Our target is shikimate kinase from Bacillota, an enzyme of the pathway that leads to the aromatic amino acids. The site is a largely helical surface where tryptophans, phenylalanines and aliphatic side chains form a hydrophobic patch, bordered by charged and polar residues.

Here is the target sequence: MKINNNYLKEKLKHVYWLNGGPCAGKTTMTKKFVNELGFQTLKDDVLKYRSFSNPEIHSALQKPNQNLDWDKWFNKPVDLHLQWLVDFAREMMEFFVVDLLKMPDDRPVIVDLGVMPEDILPFISKNNIIGLFTSKKEIENLYFYRDDHKMILECIENNTENPQQTIKHSNKSMVKFSNKIKKACIKNEIKILERTTEMSVDQQFELIYKHFGF

And here is our starting design, a minibinder of 73 residues: MPDFLSDEEMEEIVSSFSKKDKKLYKKFIKILRERFGDDSEDSDEARNDFLLEVLNVGNVKDAVAIYHILSGI

In silico complex, binder last:
């Protein structure tokens, strides 16, 4: 069932979206908007969404599931894992939008979620979206070594036959997901920002700030 | 279809954990409380949903890994 997009855009006009790929600085930028400008933020409540989902409709939210073989999960064909990432993010939006609508609308909201732009453009103006990206090399060097991904890395190390090959394989999926979002941003005329080694955190923040029209 | 666990049901589930799994559970619940607020309804719901996930997948370690995989997207 589709909700009236004009209604949702009006109700969510105070919401600003940091889209893009992994390791591109989305979380750091979110913290700067919250701490320096007093924005609200919303974290995805993934286990709640999974428990509320309809297994016949939200098949990506139901995975991973019972009798999980971690080696098979992480080593599935790259194209299948890419499709799962796309579907999971899309399915999550149905529930995430409900949580957004519950938030106070008297202050701006900043969110940092990677999702296909087509899945949020019905309710978020492109002027309130920016896609943040980094190089393939940065994703490959950093993704599994972030503090919040430590338990994912331990899961691979303890439960797969060849952990280093599994990490390389999983990184291919994450790089392809990042590139798929980037191409969709360009196609939809959404502003993108490539992070370079010469760009400071403050320089990145100023460009995002300017794009949102603050 | 979400189920809600009573305090007694939660205690029964947690009491069934090994010493190693209790330690992991306690560490993980601190993460949830920091994310959602220590005395919030959201943190209580997150704990409930996590324990249901433990029952669904059969162990604490896999449920923690699933949480981080899904939240890392």
């Amino acid at each position: 069932m589709k909700i009236n997009n004009n209604y949702l855009k009006e109700k969510l006009k105070h919401v600003y979206w940091l889209n893009g790929g992994p390791c591109a600085g989305k979380t750091t930028m979110t913290k700067k908007f919250v701490n320096e400008l007093g924005f609200q933020t919303l974290k995805d409540d993934v286990l709640k969404y999974r428990s509320f989902s309809n297994p016949e409709i939200h098949s990506a939210l139901q995975k991973p599931n019972q009798n999980l073989d971690w080696d098979k999960w992480f080593n599935k064909p790259v194209d299948l894992h890419l499709q799962w990432l796309v579907d999971f993010a899309r399915e999550m939006m149905e529930f995430f939008v409900v949580d957004l609508l519950k938030m106070p609308d008297d202050r701006p909201v900043i969110v940092d979620l990677g999702v296909m732009p087509e899945d949020i453009l019905p309710f978020i103006s492109k002027n309130n979206i920016i896609g943040l990206f980094t190089s393939k090399k940065e994703i490959e060097n950093l993704y599994f070594y972030r503090d919040d991904h430590k338990m994912i890395l331990e899961c691979i190390e303890n439960n797969t036959e060849n952990p280093q090959q599994t990490i390389k394989h999983s990184n291919k999926s994450m790089v392809k997901f990042s590139n798929k979002i980037k191409k969709a941003c360009i196609k939809n005329e959404i502003k993108i920002l490539e992070r370079t080694t010469e760009m400071s955190v403050d320089q990145q923040f100023e460009l995002i700030y300017k794009h949102f029209g603050f | 279809m979400p189920d809600f666990l009573s305090d007694e049901e939660m205690e029964e589930i947690v009491s069934s954990f090994s010493k190693k799994d209790k330690k992991l559970y306690k560490k993980f619940i601190k993460i949830l409380r920091e994310r959602f607020g220590d005395d919030s309804e959201d943190s209580d719901e997150a704990r409930n949903d996590f324990l249901l996930e433990v029952l669904n997948v059969g162990n604490v370690k896999d449920a923690v890994a699933i949480y981080h995989i899904l939240s890392g997207i």

Every structure and outcome we discuss is a model's prediction, and none comes from an experiment. At the outset, the binder lays helix 4 against the hydrophobic patch, while helices 2 and 3 meet the target's stretch from Lys43 to Arg50. Each round mutates the running best, which begins as this design.

Round one, Phe36Trp/Lys61Gln/Ile73Phe, is predicted to diminish binding sharply. Beforehand, the binder's Phe36 rests on target Asp45, its Lys61 grazes target Asn158, and its Ile73 sits among target Trp84, Leu85, Phe88 and Phe177. The variant cannot be placed reliably on the target. Crowding by the larger rings is possible, but we cannot single out a mutation.

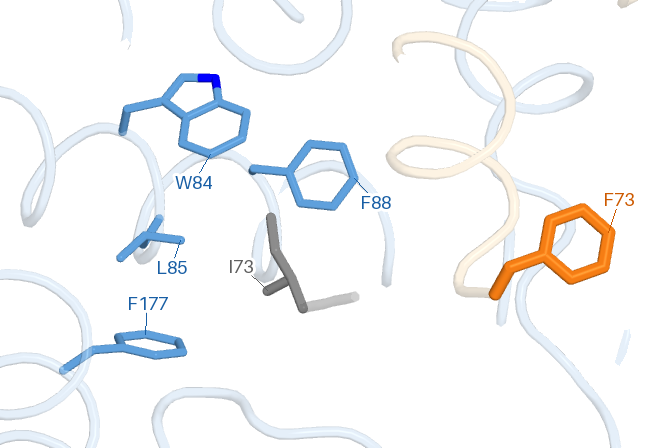
Ile73Phe is overlaid on the earlier pose near target Trp84, Leu85, Phe88 and Phe177, with the old side chain gray, the new one orange and target residues blue. Dashes in these pictures mark polar contacts in a single prediction; the text counts only contacts that most of the models share.

Round two brings Arg35Lys/Asn56Lys/Ile73Ser, and predicted binding stays about level. On helix 2, Lys35 keeps the arginine's salt bridge and backbone hydrogen bond to target Asp44. Binder position 56 gives up hydrogen bonding to target Gln66 and puts a positive charge near target Arg50, while the small terminal serine retains only target Phe88. The contacts do not explain why these losses cost so little.

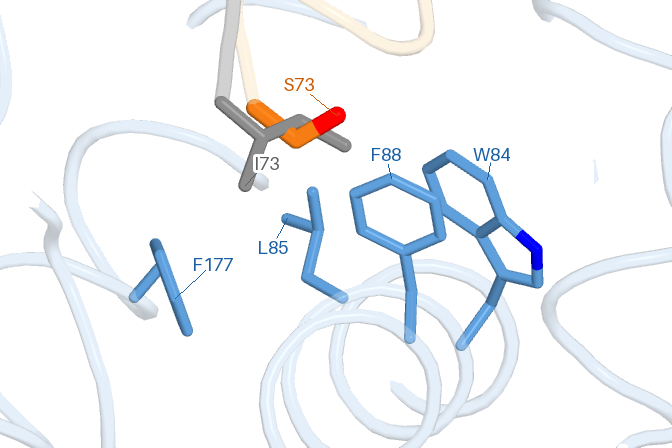
Ile73Ser is shown with target Trp84, Leu85, Phe88 and Phe177.

In round three, Pro2Met/Glu53Ala/Leu70Phe is predicted to diminish binding. The binder's Met2 loosens the contact with target Phe52, and its Ala53 keeps target Leu47 but loses the salt bridge to Arg50. On helix 4, Phe70 holds the leucine's partners, target Val46, Trp84 and Phe88, and adds Arg50 and Lys63, while neighbouring binder Ile69 trades target Ile152 for Trp84. Either the lost charge pair or the altered packing could be responsible.

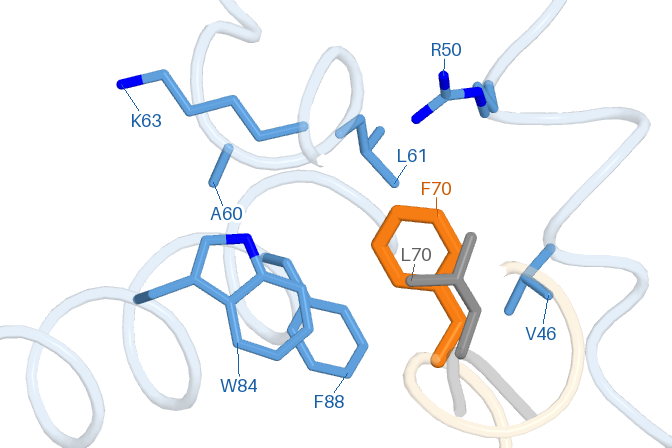
Leu70Phe appears among target Val46, Arg50, Lys63, Trp84 and Phe88.

With Glu45Ala/Glu53Val/Ile66Val, round four is predicted to diminish binding severely. In the running best, binder Glu45 skims target Lys48, binder Glu53 pairs with target Arg50, and binder Ile66 lies against target Pro64 and Trp70. No trustworthy complex emerges for the variant. Glu53 has now been replaced in two losing designs, which suggests its salt bridge matters, though neither isolates it.

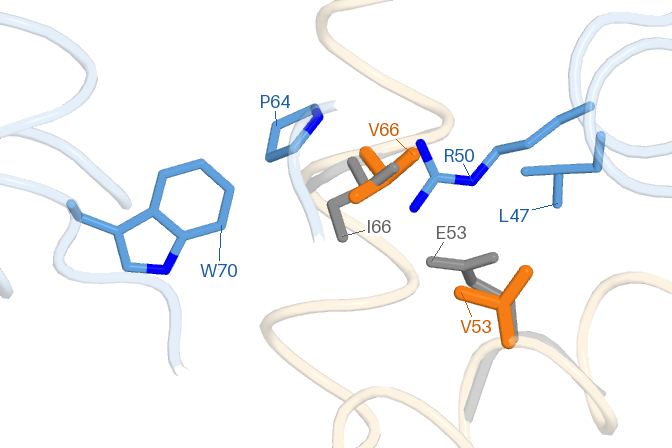
Ile66Val and Glu53Val are laid onto the earlier pose beside target Leu47, Arg50, Pro64 and Trp70.

Round five is a single mutation, Gly72Asn, and it is predicted to diminish binding greatly. This glycine ends helix 4, just brushing target Tyr143 and His149, and with asparagine the binder's placement becomes uncertain. Perhaps there is no room for a side chain, or the backbone needs a shape that glycine adopts most easily.

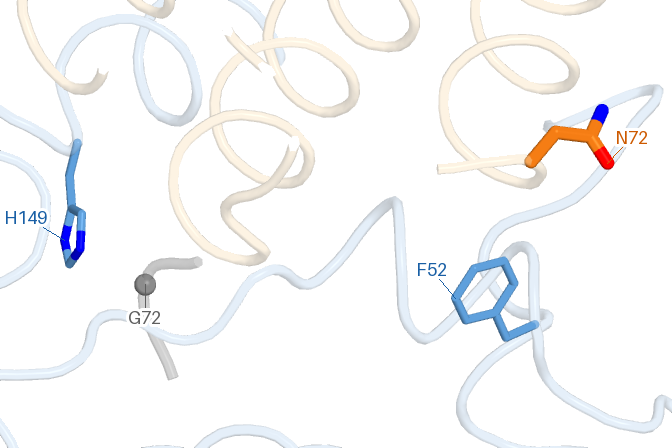
Gly72Asn is superimposed on the earlier pose, with target Phe52 and His149 drawn.

Round six takes Ile73Phe alone, and predicted binding is essentially unchanged. The ring meets the same target residues as isoleucine: Trp84, Leu85, Phe88 and Phe177. So the loss in round one probably involves the other mutations, on their own or in combination with this one.

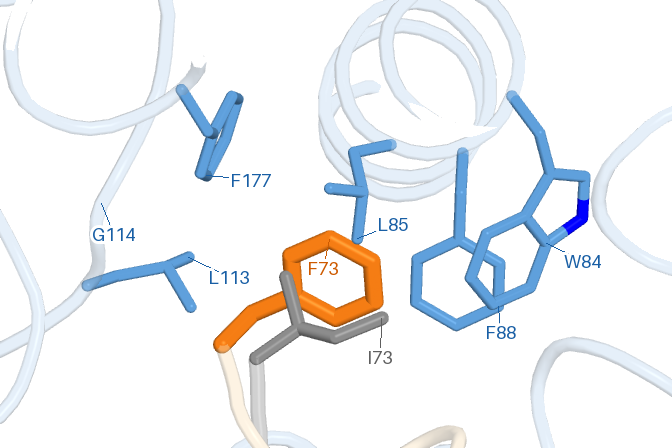
Ile73Phe is seen with target Trp84, Leu85, Phe88 and Phe177.

Val57Phe, in round seven, leaves predicted binding about where it was. The valine on helix 3 has no steady partner, whereas phenylalanine reaches the target loop at Pro64, Asn65 and Leu68. Next door, binder Asn56 loses its backbone hydrogen bond to target Gln66, so gains and losses may cancel.

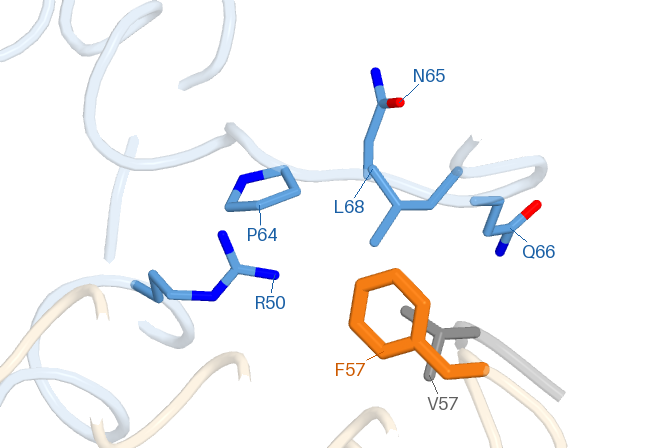
Val57Phe is drawn beside target Pro64, Asn65, Gln66 and Leu68.

For round eight we have Pro2Trp, with no appreciable change in predicted binding. The binder's proline touches target Phe52, and tryptophan adds Ser51. Extra surface on a terminal loop, which may well be mobile, seems to be worth little.

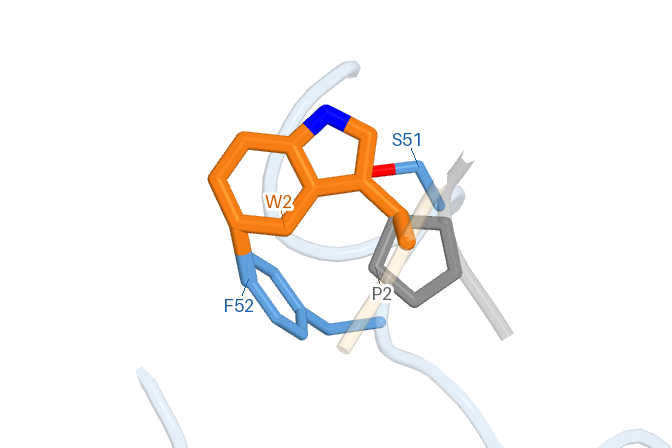
Pro2Trp is shown next to target Ser51 and Phe52.

Round nine combines Arg35His/Asp49Tyr/Ile66Ser, and predicted binding holds roughly steady. On helix 3, Tyr49 removes a negative charge near target Asp45 and extends the contact from target Leu47 and Lys48 to Ser51 and Phe52. However, binder His35 loses the bonds to target Asp44, and binder Ser66 scarcely reaches target Pro64 and Trp70. A helpful mutation could be masked here by harmful ones.

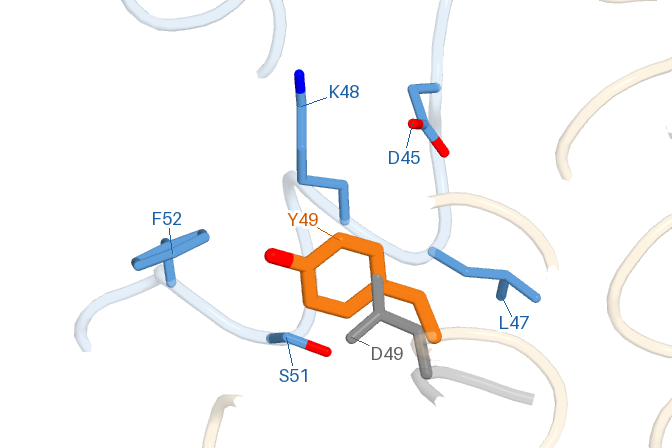
Asp49Tyr appears with target Asp45, Leu47, Lys48, Ser51 and Phe52.

In round ten, Gly72Lys is predicted to diminish binding drastically. Where the binder's glycine lay close to target Tyr143 and His149, lysine leaves us without a dependable structure. A short neutral side chain and a long charged one fare alike, which points to space or backbone shape more than charge.

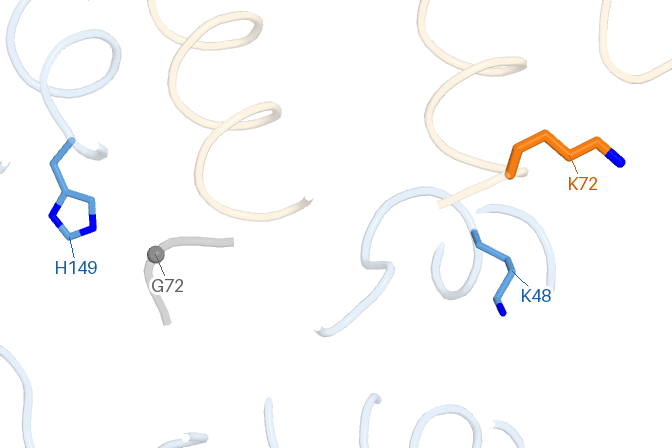
Gly72Lys is placed on the earlier pose, with target Lys48 and His149 drawn.

Met1His/Leu24Gln/Arg35Asn makes little difference to predicted binding in round eleven. The binder's His1 picks up target Phe52, and its position 24 stays at the fringe of target Met151. Binder Asn35 gives up the salt bridge and hydrogen bond to target Asp44. As in round nine, that pairing appears dispensable, although compensation is possible.

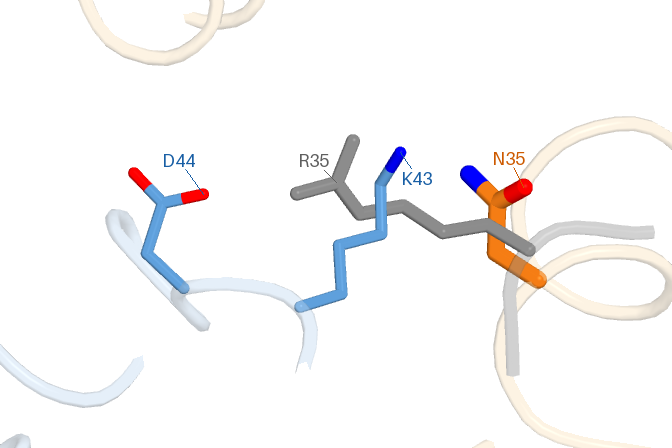
Arg35Asn is shown beside target Lys43 and Asp44.

Round twelve, Ala65Tyr, is predicted to boost binding. The alanine on helix 4 touches target Trp70 and Cys155, and tyrosine keeps both while reaching Met151. Binder Lys61 also gains a salt bridge to target Glu154, though some contacts lapse, including that of binder His68 with target Ile152. The likely benefit is a broad ring covering hydrophobic surface that a methyl group leaves open. We carry Tyr65 forward in the new running best.

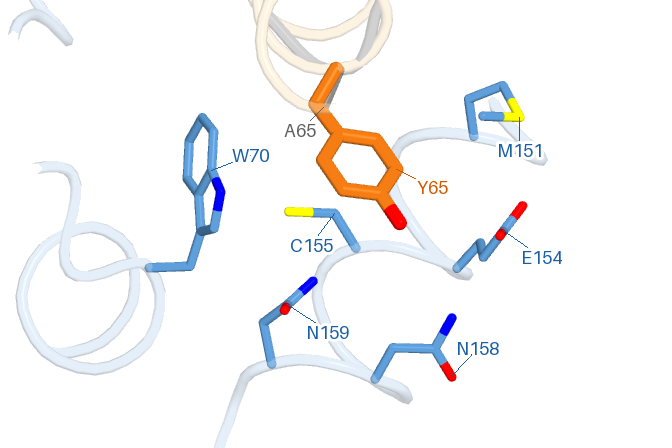
Ala65Tyr is seen among target Trp70, Met151, Glu154 and Cys155.

Asp49Asn/Tyr65Ala/Ile69Thr, our thirteenth round, is predicted to diminish binding steeply. Binder Asn49 gains a hydrogen bond to target Asp45, but binder position 65 loses target Met151, and the salt bridge to target Glu154 disappears. On helix 4, Thr69 leaves the isoleucine's partners, target Trp70, Phe74 and Ile152, for Pro64 and Trp73. Undoing the tyrosine presumably explains part of the fall, and a smaller, polar residue in the hydrophobic patch may add to it.

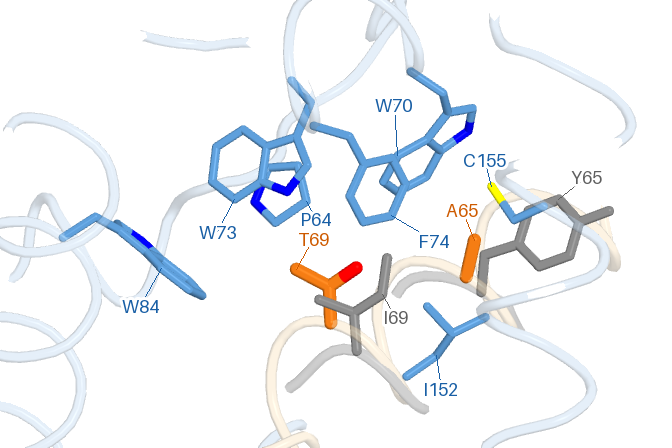
Ile69Thr and Tyr65Ala are drawn with target Pro64, Trp70, Trp73, Phe74, Ile152 and Cys155.

In round fourteen, Asp49Tyr/Asn56Arg/Asp62Asn is predicted to boost binding. Binder Tyr49 again removes the like charge near target Asp45 and spreads over Leu47, Lys48, Ser51 and Phe52. Binder position 56, by now only loosely engaged, gains hydrogen bonding to target Gln62 despite the nearby positive charge of target Arg50. Binder Asn62 keeps the aspartate's contacts with target Leu68 and Trp70, and binder Glu45 forms a salt bridge with target Lys48. The tyrosine is a plausible contributor, this time with binder Arg35 and Ile66 intact, but we cannot divide the credit. All three mutations join the running best.

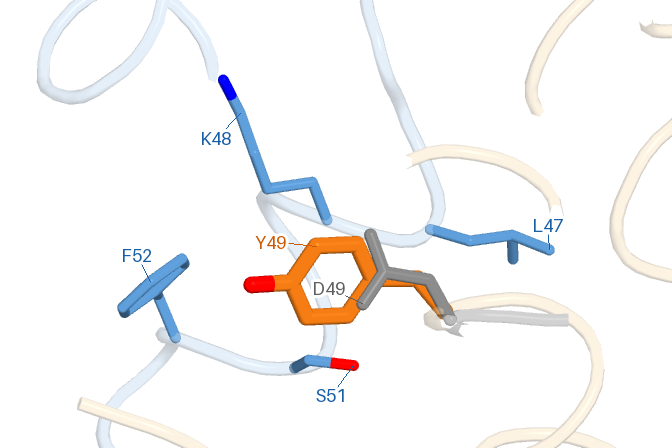
Asp49Tyr is shown against target Leu47, Lys48, Ser51 and Phe52.

Predicted binding hardly moves with Glu45Ile in round fifteen. The glutamate on helix 3 pairs with target Lys48 but also lies near target Asp45, and isoleucine makes only glancing contact with either. Removing an attraction and a repulsion together may come out even.

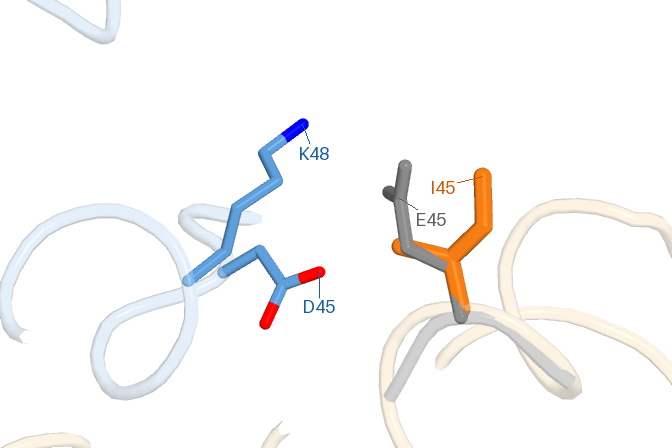
Glu45Ile appears near target Asp45 and Lys48.

Round sixteen, Met1Glu/Phe50Tyr/Leu70Trp, is predicted to diminish binding heavily. Beforehand, binder Met1 touches target Phe52, binder Phe50 rests on target Leu47, and binder Leu70 fits among target Val46, Trp84 and Phe88. The variant has no reliable placement. Tryptophan may overfill the leucine's space, which would fit the loss with phenylalanine in round three, but both come with other mutations.

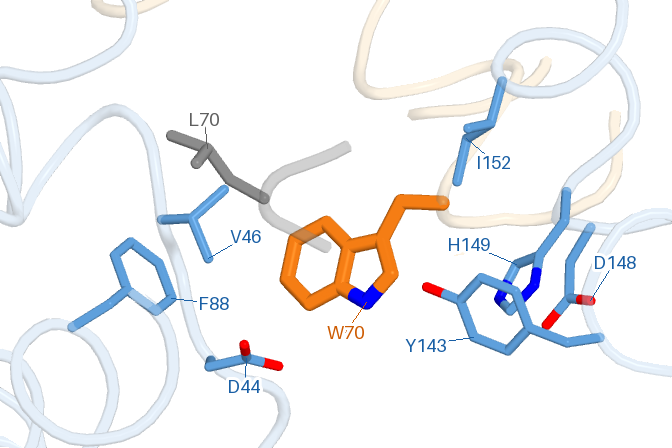
Leu70Trp is overlaid on the earlier pose among target Val46, Phe88, Tyr143, His149 and Ile152.

The overall best, then, is the design from round fourteen. It carries Asp49Tyr/Asn56Arg/Asp62Asn/Ala65Tyr and is predicted to bind far better than the start, with a confidently modelled interface.

Its sequence is: MPDFLSDEEMEEIVSSFSKKDKKLYKKFIKILRERFGDDSEDSDEARNYFLLEVLRVGNVKNAVYIYHILSGI

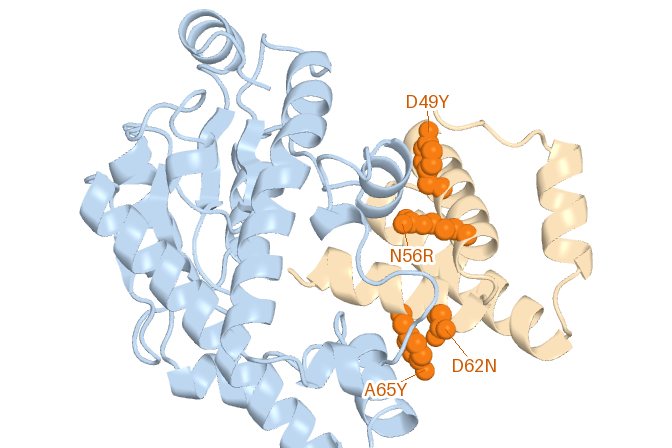
The whole final complex has the target in pale blue and the binder in pale orange, with side chains that differ from the start as orange spheres.

So what does this target want? The predictions favor a hydrophobic face on binder helix 4, set against target Trp70, Phe74, Trp84, Phe88, Met151 and Ile152. The clearest lessons for the binder are a tyrosine at 65 and a glycine at 72. Combined mutations suggest keeping its Ile66, Ile69 and Leu70 as medium-sized aliphatic residues. On helix 3, the predictions favor Glu53 opposite target Arg50, and an aromatic Tyr49 with a hydrogen-bonding Arg56, introduced together with Asn62 on helix 4.

Binder positions 35, 57 and 73 and the amino terminus tolerate several changes without a predicted gain, so added contact alone is a poor guide. The predictions argue most directly against a side chain at binder position 72, and more tentatively against a bulky ring at 70, a small polar residue at 69, or the loss of the negative charge at 53.